# Mutating a nanobody against a DUF167 domain-containing protein

A phenylalanine near the end of a helix marked the site on the target, a DUF167 domain-containing protein. With a second phenylalanine beside it, it formed a hydrophobic patch bordered by lysines and arginines.

Target sequence: MKEVIKVIVKPNASKFAIKKKDNYYIVSVKSVAENGKANMELIRELRKFFGRRVRIIRGVKSRKKIIEIS

Starting nanobody (VHH): DVQLQESGGGLVQAGGSLRLSCAASGSISSLQPIGWWRQAPGKEREFVARIIFGRDIQLADSVKGRFTISIDSAENTLALQMNRLKPEDTAVYYCFAYNGDAYWGQGTQVTVSS

Modelled complex:
Amino acid sequence: MKEVIKVIVKPNASKFAIKKKDNYYIVSVKSVAENGKANMELIRELRKFFGRRVRIIRGVKSRKKIIEIS
Amino acid sequence: DVQLQESGGGLVQAGGSLRLSCAASGSISSLQPIGWWRQAPGKEREFVARIIFGRDIQLADSVKGRFTISIDSAENTLALQMNRLKPEDTAVYYCFAYNGDAYWGQGTQVTVSS
Repeated sequence: MKEVIKVIVKPNASKFAIKKKDNYYIVSVKSVAENGKANMELIRELRKFFGRRVRIIRGVKSRKKIIEIS
Repeated sequence: DVQLQESGGGLVQAGGSLRLSCAASGSISSLQPIGWWRQAPGKEREFVARIIFGRDIQLADSVKGRFTISIDSAENTLALQMNRLKPEDTAVYYCFAYNGDAYWGQGTQVTVSS
């Protein structure tokens, strides 16, 4: 069963953090928003957090992303 | 390192109930999200239920109204109360926890006969 979530990414944070709001997540990543580094950290950490496969299906170059969890 | 141990699996007739428990070696309050996943033979592991930050409960659509997830802080255990069980609920059930790293239990078999 696939799950779709909305994420707002905050790059360049001092530490990784996940906050859940009513209908989206705010995710702080330590990586810069360059050369896919923030996206790679986001995917890696969300895979741990959800225990599932994770990929960005929309908003690859945007802080506002749609994430598929499968 | 966190160790997770499931218990409470078994054989039950359709319409019956089972209660699964997951004991953690570390404090469960620091393990968020914490939850349950299941895997039937030949199928991909699927999400069942989880608690995020001690209060946000999420359930898979297929189990809403039938399963209840809870934390027993005094016993330091996670529980899954499974009611109105169906043969489709037959699977190995895994405890899952996160504290920056992901941890999985070894699983407990639940078999629902028709």

The structures and binding effects described here may be plausible, but all were predicted and none measured. Numbering is sequential along each chain and follows no antibody scheme.

That phenylalanine, target Phe49, was surrounded by binder Pro33 in CDR1, Ile52 and Phe53 in CDR2, and Tyr98 in CDR3. Binder Arg50, Asp56 and Asp101 formed salt bridges with target Glu3, Lys20 and Lys48, respectively. Every mutation was made in the binder and judged against the current lead, the best design up to that point.

## Tyr98His

Tyr98His gave a predicted loss. The CDR3 tyrosine had rested against target Lys48 and Phe49, whereas the histidine design could not be placed reliably. The smaller, more polar ring probably covered those side chains less well.

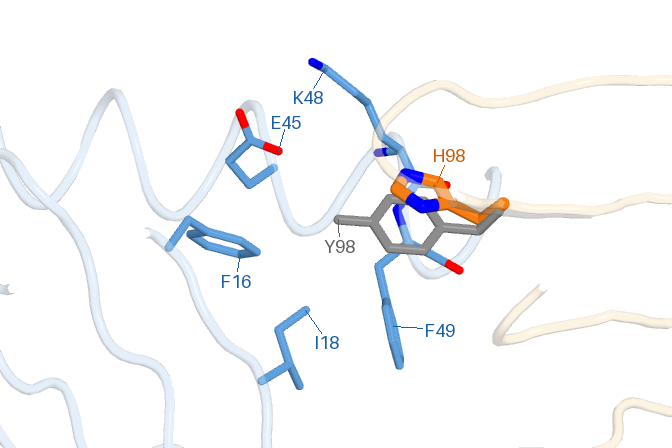
Tyr98His overlaid on the earlier pose near target Lys48 and Phe49, with the old side chain gray, the new one orange and target residues blue. Only one of the repeated predictions is pictured each time, with dashes for its possible hydrogen bonds; a bond that most other predictions lack is treated as absent in the text.

## Ile52Ala

With Ile52Ala, the modelled interaction became weaker. This CDR2 isoleucine had touched both Lys20 and Phe49 of the target. No dependable structure emerged for the variant, but a lone methyl group would plausibly leave that space underfilled.

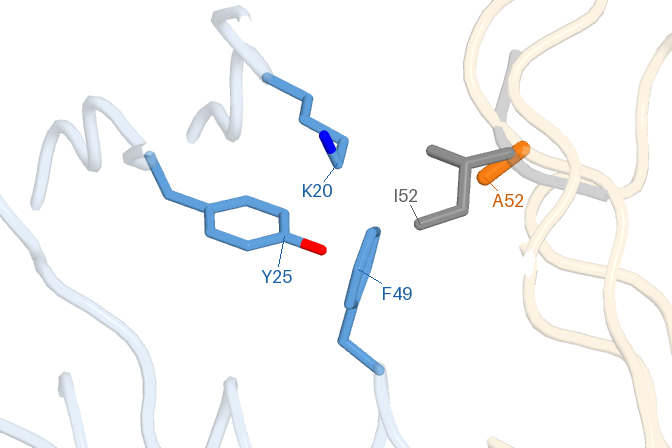
Ile52Ala superimposed on the earlier pose, with target Lys20, Tyr25 and Phe49.

## Tyr98Glu

Tyr98Glu was disfavored by the calculation, and its binding geometry was uncertain. Glutamate could in principle pair with target Lys48, but it has no ring to lay against target Phe49. Together with the histidine result, this suggested that broad packing mattered more here than complementary charge.

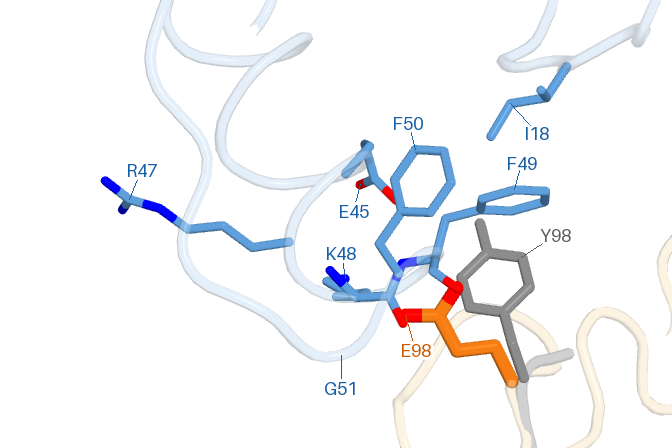
Tyr98Glu overlaid on the earlier pose beside target Glu45, Lys48 and Phe49.

## Pro33Val/Ala102Asp

The Pro33Val/Ala102Asp design was expected to be a weaker binder. Binder Pro33 had contacted target Phe49, and Ala102 in CDR3 had contacted target Lys48. Without a trustworthy model of the new complex, the effect of branching at one position could not be separated from that of charge at the other.

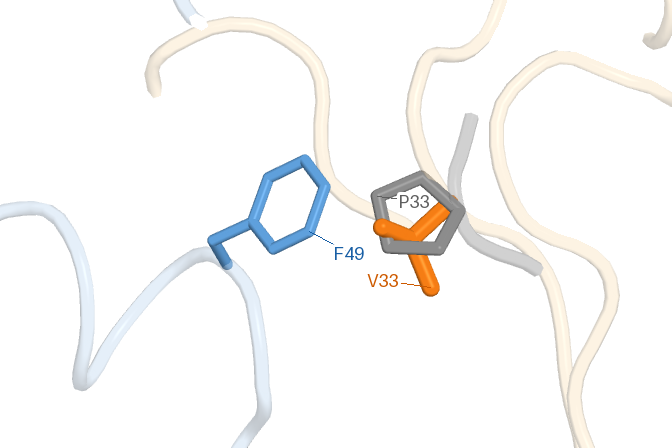
Pro33Val next to target Phe49.

## Gln58Thr

Gln58Thr produced a large predicted gain and became the current lead. The CDR2 glutamine had only grazed target Glu3, Lys20 and Tyr25, and threonine likewise only grazed target Met1 and Glu3. Elsewhere, binder Phe47 gained contact with target Met1, while binder Phe53 left target Phe49. The shorter side chain may have let its neighbors settle differently, but these contacts did not explain the size of the effect.

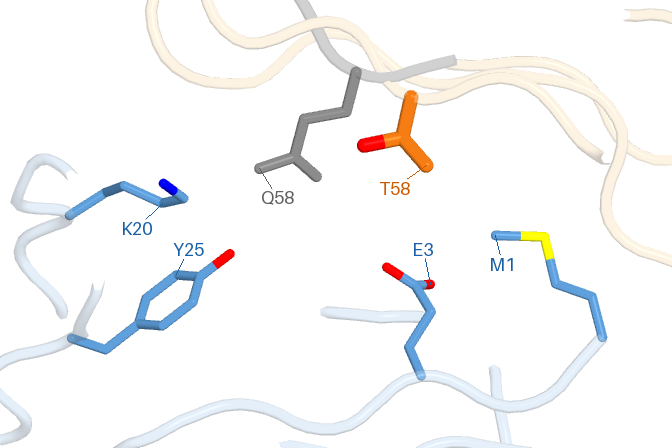
Gln58Thr with target Met1, Glu3, Lys20 and Tyr25.

## Ile52Lys

The modelled interface deteriorated sharply with Ile52Lys. In the current lead, the isoleucine lay against target Lys20, Tyr25 and Phe49; the variant had no well-defined placement. Lysine probably brought an unwelcome charge into a largely nonpolar contact, next to a target lysine.

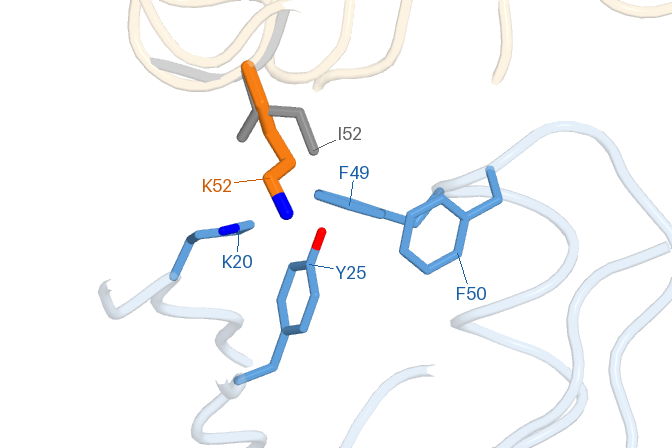
Ile52Lys laid onto the earlier pose among target Lys20, Tyr25, Phe49 and Phe50.

## Phe53Pro

Phe53Pro was strongly disfavored by the calculation. The CDR2 ring had leaned on target Lys20, and the new complex could not be modelled with confidence. Proline removes the aromatic surface and restricts the backbone, either of which could have unsettled this loop.

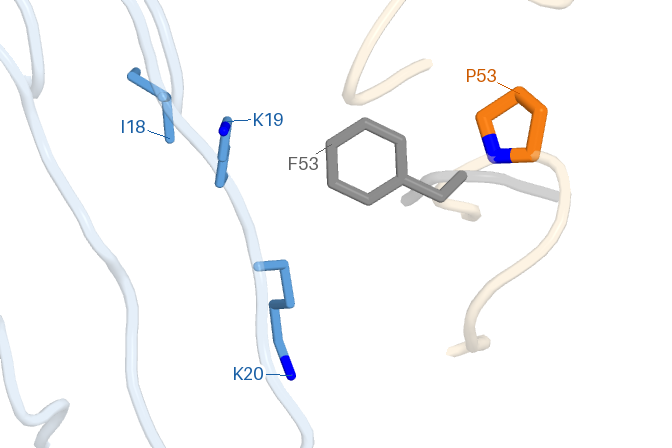
Phe53Pro overlaid on the earlier pose near target Ile18, Lys19 and Lys20.

## Ile52Tyr/Phe96His

Ile52Tyr/Phe96His led to a predicted loss. Tyrosine kept contact with target Lys20 and Phe49 but not Tyr25, and binder Phe53 lost its contact with Lys20. In CDR3, Phe96 had covered target Phe49, Phe50 and Gly51. Histidine retained only Gly51 and hydrogen-bonded to the target's Lys48 backbone. The new bond apparently did not repay the combined loss of packing.

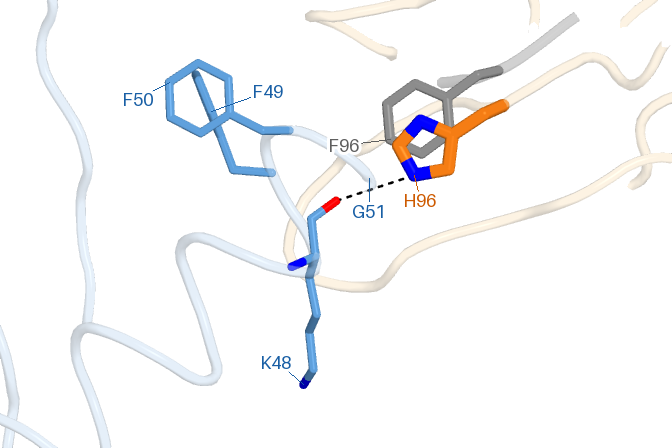
Phe96His with target Lys48, Phe49, Phe50 and Gly51.

## Thr58Phe/Ala102Gln

The modelled interaction weakened with Thr58Phe/Ala102Gln. Phe58 packed against target Glu3, and Gln102 replaced alanine's packing on target Lys48 with a hydrogen bond to its backbone. Binder Ile52 lost target Lys20 and gained Phe50, while binder Arg50 and Phe96 lost target Phe50 and Phe49, respectively. New contacts at the edge may have come at the expense of the center.

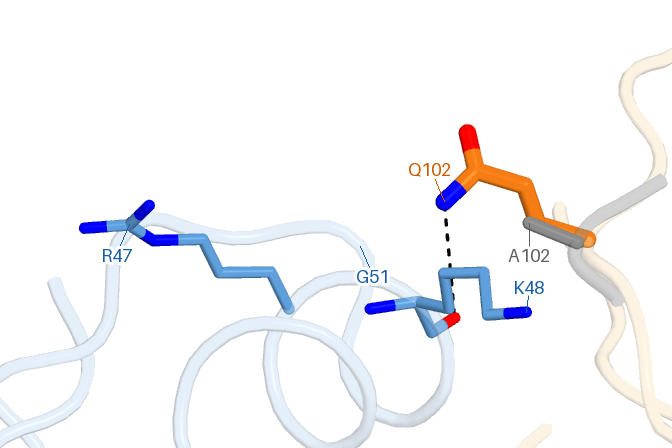
Ala102Gln beside target Arg47, Lys48 and Gly51.

## Tyr98Gly/Ala102Val

The Tyr98Gly/Ala102Val design was expected to be a much weaker binder. Both original residues had touched target Lys48, with Tyr98 also reaching Phe49, and no reliable arrangement was found after the change. Removing the ring was a likely cause, given the earlier single mutations at 98, although valine may have contributed.

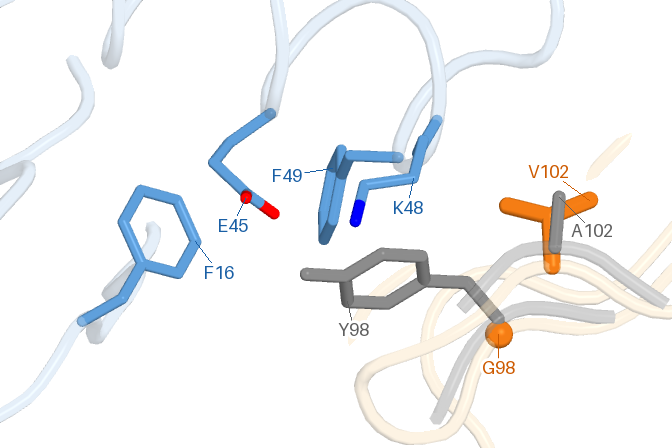
Tyr98Gly/Ala102Val superimposed on the earlier pose, with target Phe16, Glu45, Lys48 and Phe49.

## Pro33Ala/Ala102Ser

The modelled interface improved with Pro33Ala/Ala102Ser, and both mutations joined Thr58 in the current lead. Ala33 preserved proline's contact with target Phe49. Ser102 still touched target Lys48 and added a hydrogen bond to its backbone. Binder Phe53 gained target Ile18, Lys19 and Phe49, while binder Ile52 lost Lys20. Serine may have helped by adding a polar bond with little bulk, but neither mutation was tested alone.

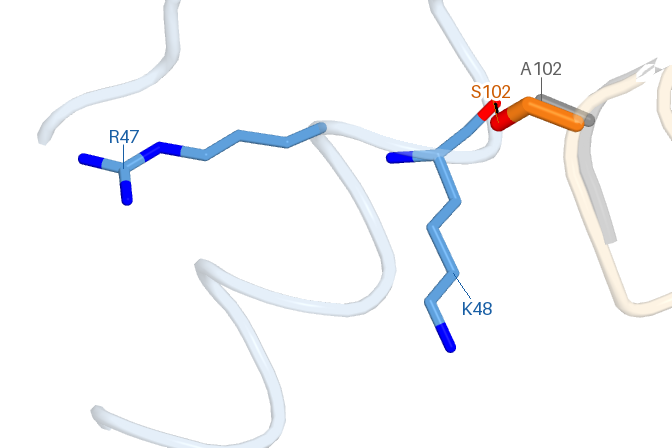
Ala102Ser next to target Arg47 and Lys48.

## Ser29Asn/Ala33Leu

Ser29Asn/Ala33Leu was favored by the calculation, and both CDR1 mutations were carried forward. Neither residue at 29 made steady contact with the target. Leu33 reached target Phe50 as well as Phe49, while binder Phe53 gave up target Ile18 and Phe49. Fuller coverage of the aromatic pair by leucine was a plausible explanation, though an indirect effect of Asn29 remained possible.

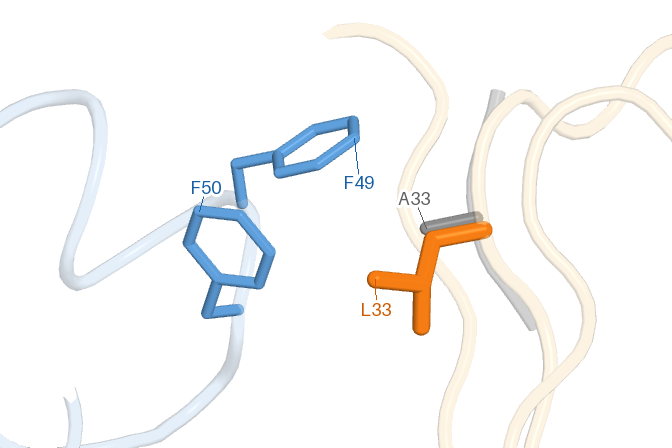
Ala33Leu with target Phe49 and Phe50.

## Asp56Gln

Asp56Gln caused a large predicted loss. The CDR2 aspartate had formed a salt bridge with target Lys20. Glutamine still lay against that lysine and hydrogen-bonded to it, but carried no charge. Because the mutation stood alone and the contact survived, it was good evidence that the charge pairing itself mattered.

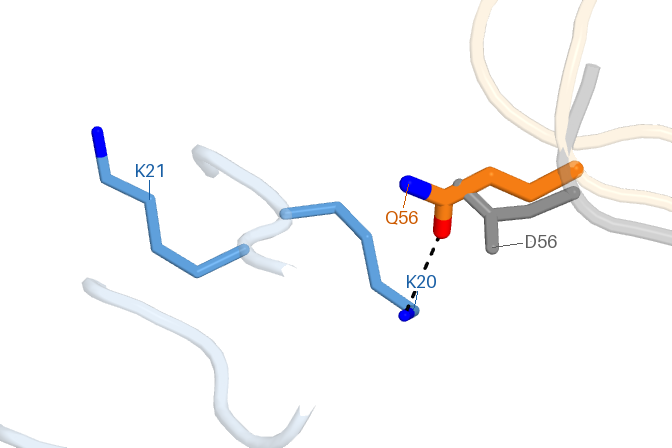
Asp56Gln near target Lys20 and Lys21.

## Thr58Lys/Phe96Gln

With Thr58Lys/Phe96Gln, the modelled interaction became much weaker. Lys58 rested on target Met1, and Gln96 traded the ring's packing for a hydrogen bond to the target's Phe50 backbone. Binder Ile52 gained contact with Phe50, but binder Trp37 and Arg50 lost it, and the salt bridge from binder Glu44 to target Arg53 disappeared. A polar group again seemed a poor substitute at 96, although lysine's share was unknown.

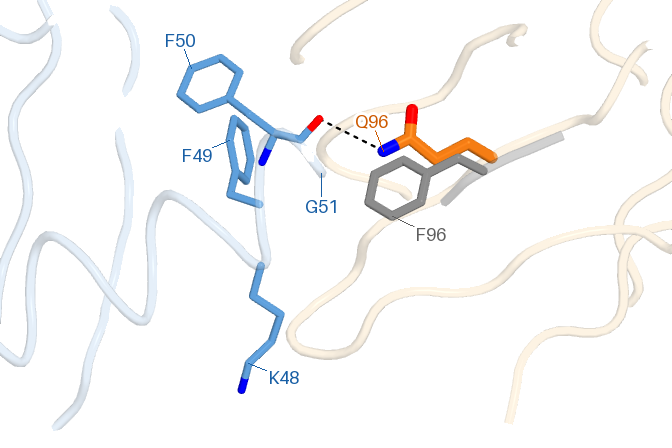
Phe96Gln beside target Lys48, Phe49, Phe50 and Gly51.

## Phe53Val/Phe96Asn

The calculation heavily disfavored Phe53Val/Phe96Asn. Binder Phe53 had lain along target Lys19 and Lys20, and Phe96 across target Phe49, Phe50 and Gly51. The variant's position on the target was unresolved. Losing both rings probably removed too much nonpolar surface from separate parts of the interface.

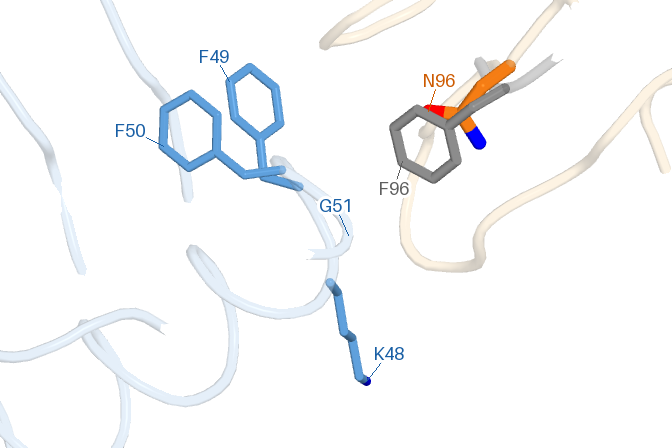
Phe96Asn with the target stretch from Lys48 to Gly51.

## Phe53Met/Thr58Ile

The modelled interface deteriorated with Phe53Met/Thr58Ile. Methionine merely brushed target Ile18, in place of the ring's contacts with Lys19 and Lys20. Ile58, like threonine, hardly reached target Met1 and Glu3. Binder Ile52 regained target Lys20, but binder Arg50 lost target Phe50. Hydrophobicity alone may not have sufficed at 53, since a flat ring suits the carbon chains of lysines.

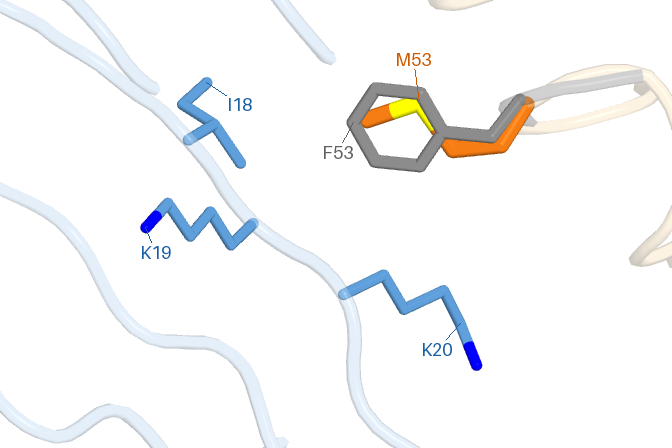
Phe53Met near target Ile18, Lys19 and Lys20.

## Asp56Gly/Phe96Tyr

Asp56Gly/Phe96Tyr brought a large predicted loss and left the binding mode uncertain. Glycine removed the charge that had paired with target Lys20, while tyrosine added a hydroxyl to the ring that had covered target Phe49, Phe50 and Gly51. Given Asp56Gln, the missing charge could have been enough, so this design said little about tyrosine itself.

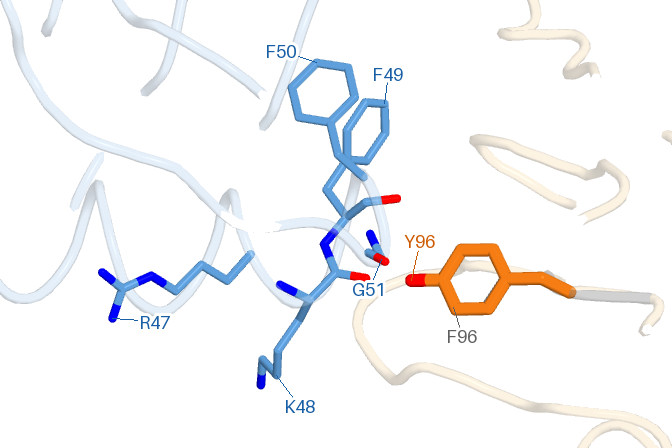
Phe96Tyr overlaid on the earlier pose beside target Arg47 through Gly51.

## Phe53Leu/Ser102Arg

The Phe53Leu/Ser102Arg design was expected to be a weaker binder. Leucine only skimmed target Lys20, where the ring had engaged both Lys19 and Lys20. Arg102 touched target Lys48 but lacked serine's hydrogen bond to the backbone. Reduced packing, the missing bond and a positive charge beside a lysine could each have contributed.

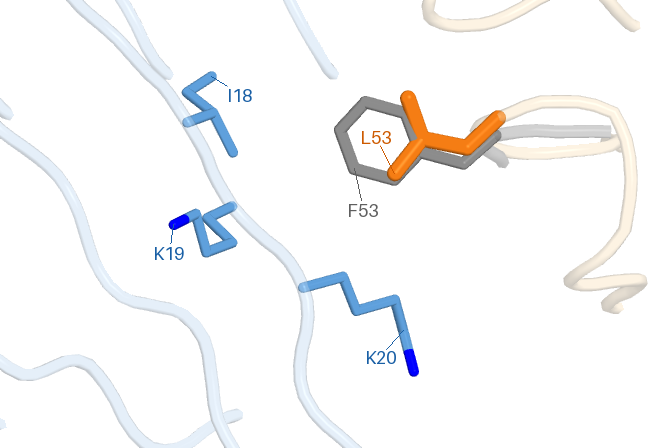
Phe53Leu with target Ile18, Lys19 and Lys20.

## Arg50Trp/Phe53Glu

The modelled interaction weakened greatly with Arg50Trp/Phe53Glu. Arg50 in CDR2 had paired with target Glu3 and rested on target Phe50, despite the like charge of target Arg52 nearby. Tryptophan could not keep that salt bridge, and any attraction of Glu53 to the target lysines apparently failed to compensate. With no dependable structure, these explanations remained tentative.

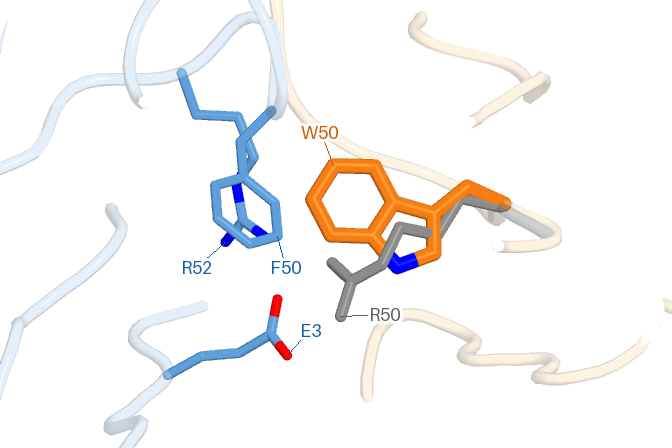
Arg50Trp laid onto the earlier pose near target Glu3, Phe50 and Arg52.

## The final design: Ser29Asn/Pro33Leu/Gln58Thr/Ala102Ser

The best design overall carried these four mutations and was expected to be a much stronger binder than the starting nanobody. Its interface was predicted with confidence.

Final sequence: DVQLQESGGGLVQAGGSLRLSCAASGSINSLQLIGWWRQAPGKEREFVARIIFGRDITLADSVKGRFTISIDSAENTLALQMNRLKPEDTAVYYCFAYNGDSYWGQGTQVTVSS

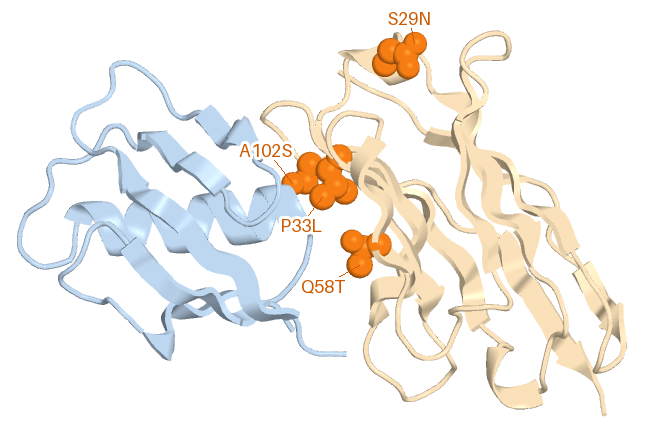
The whole final complex, with the target pale blue, the binder pale orange and side chains that differ from the start as orange spheres.

## What this target wanted from a binder

The predictions favored nonpolar coverage of target Phe49 and Phe50, with aliphatic Leu33 and Ile52 and aromatic Phe96 and Tyr98 on the binder. They also favored a ring at binder 53, along target Lys19 and Lys20. Framework Trp37 and Phe47 extended the packing to target Arg52, though neither was varied.

Around this center, the clearest preference was for a negative charge at binder 56, facing target Lys20. Binder Arg50 and Glu44 paired with target Glu3 and Arg53, but their contributions were not isolated. Small hydroxyl-bearing residues suited the edges: threonine at 58 and, less certainly, serine at 102 against the target's Lys48 backbone.

The calculation disfavored shrinking or charging binder positions 52 and 98, neutralizing 56, and every design that replaced Phe53 or Phe96. New hydrogen bonds accompanied a predicted gain where the residue kept its packing, but not where they replaced a salt bridge or a ring's contacts.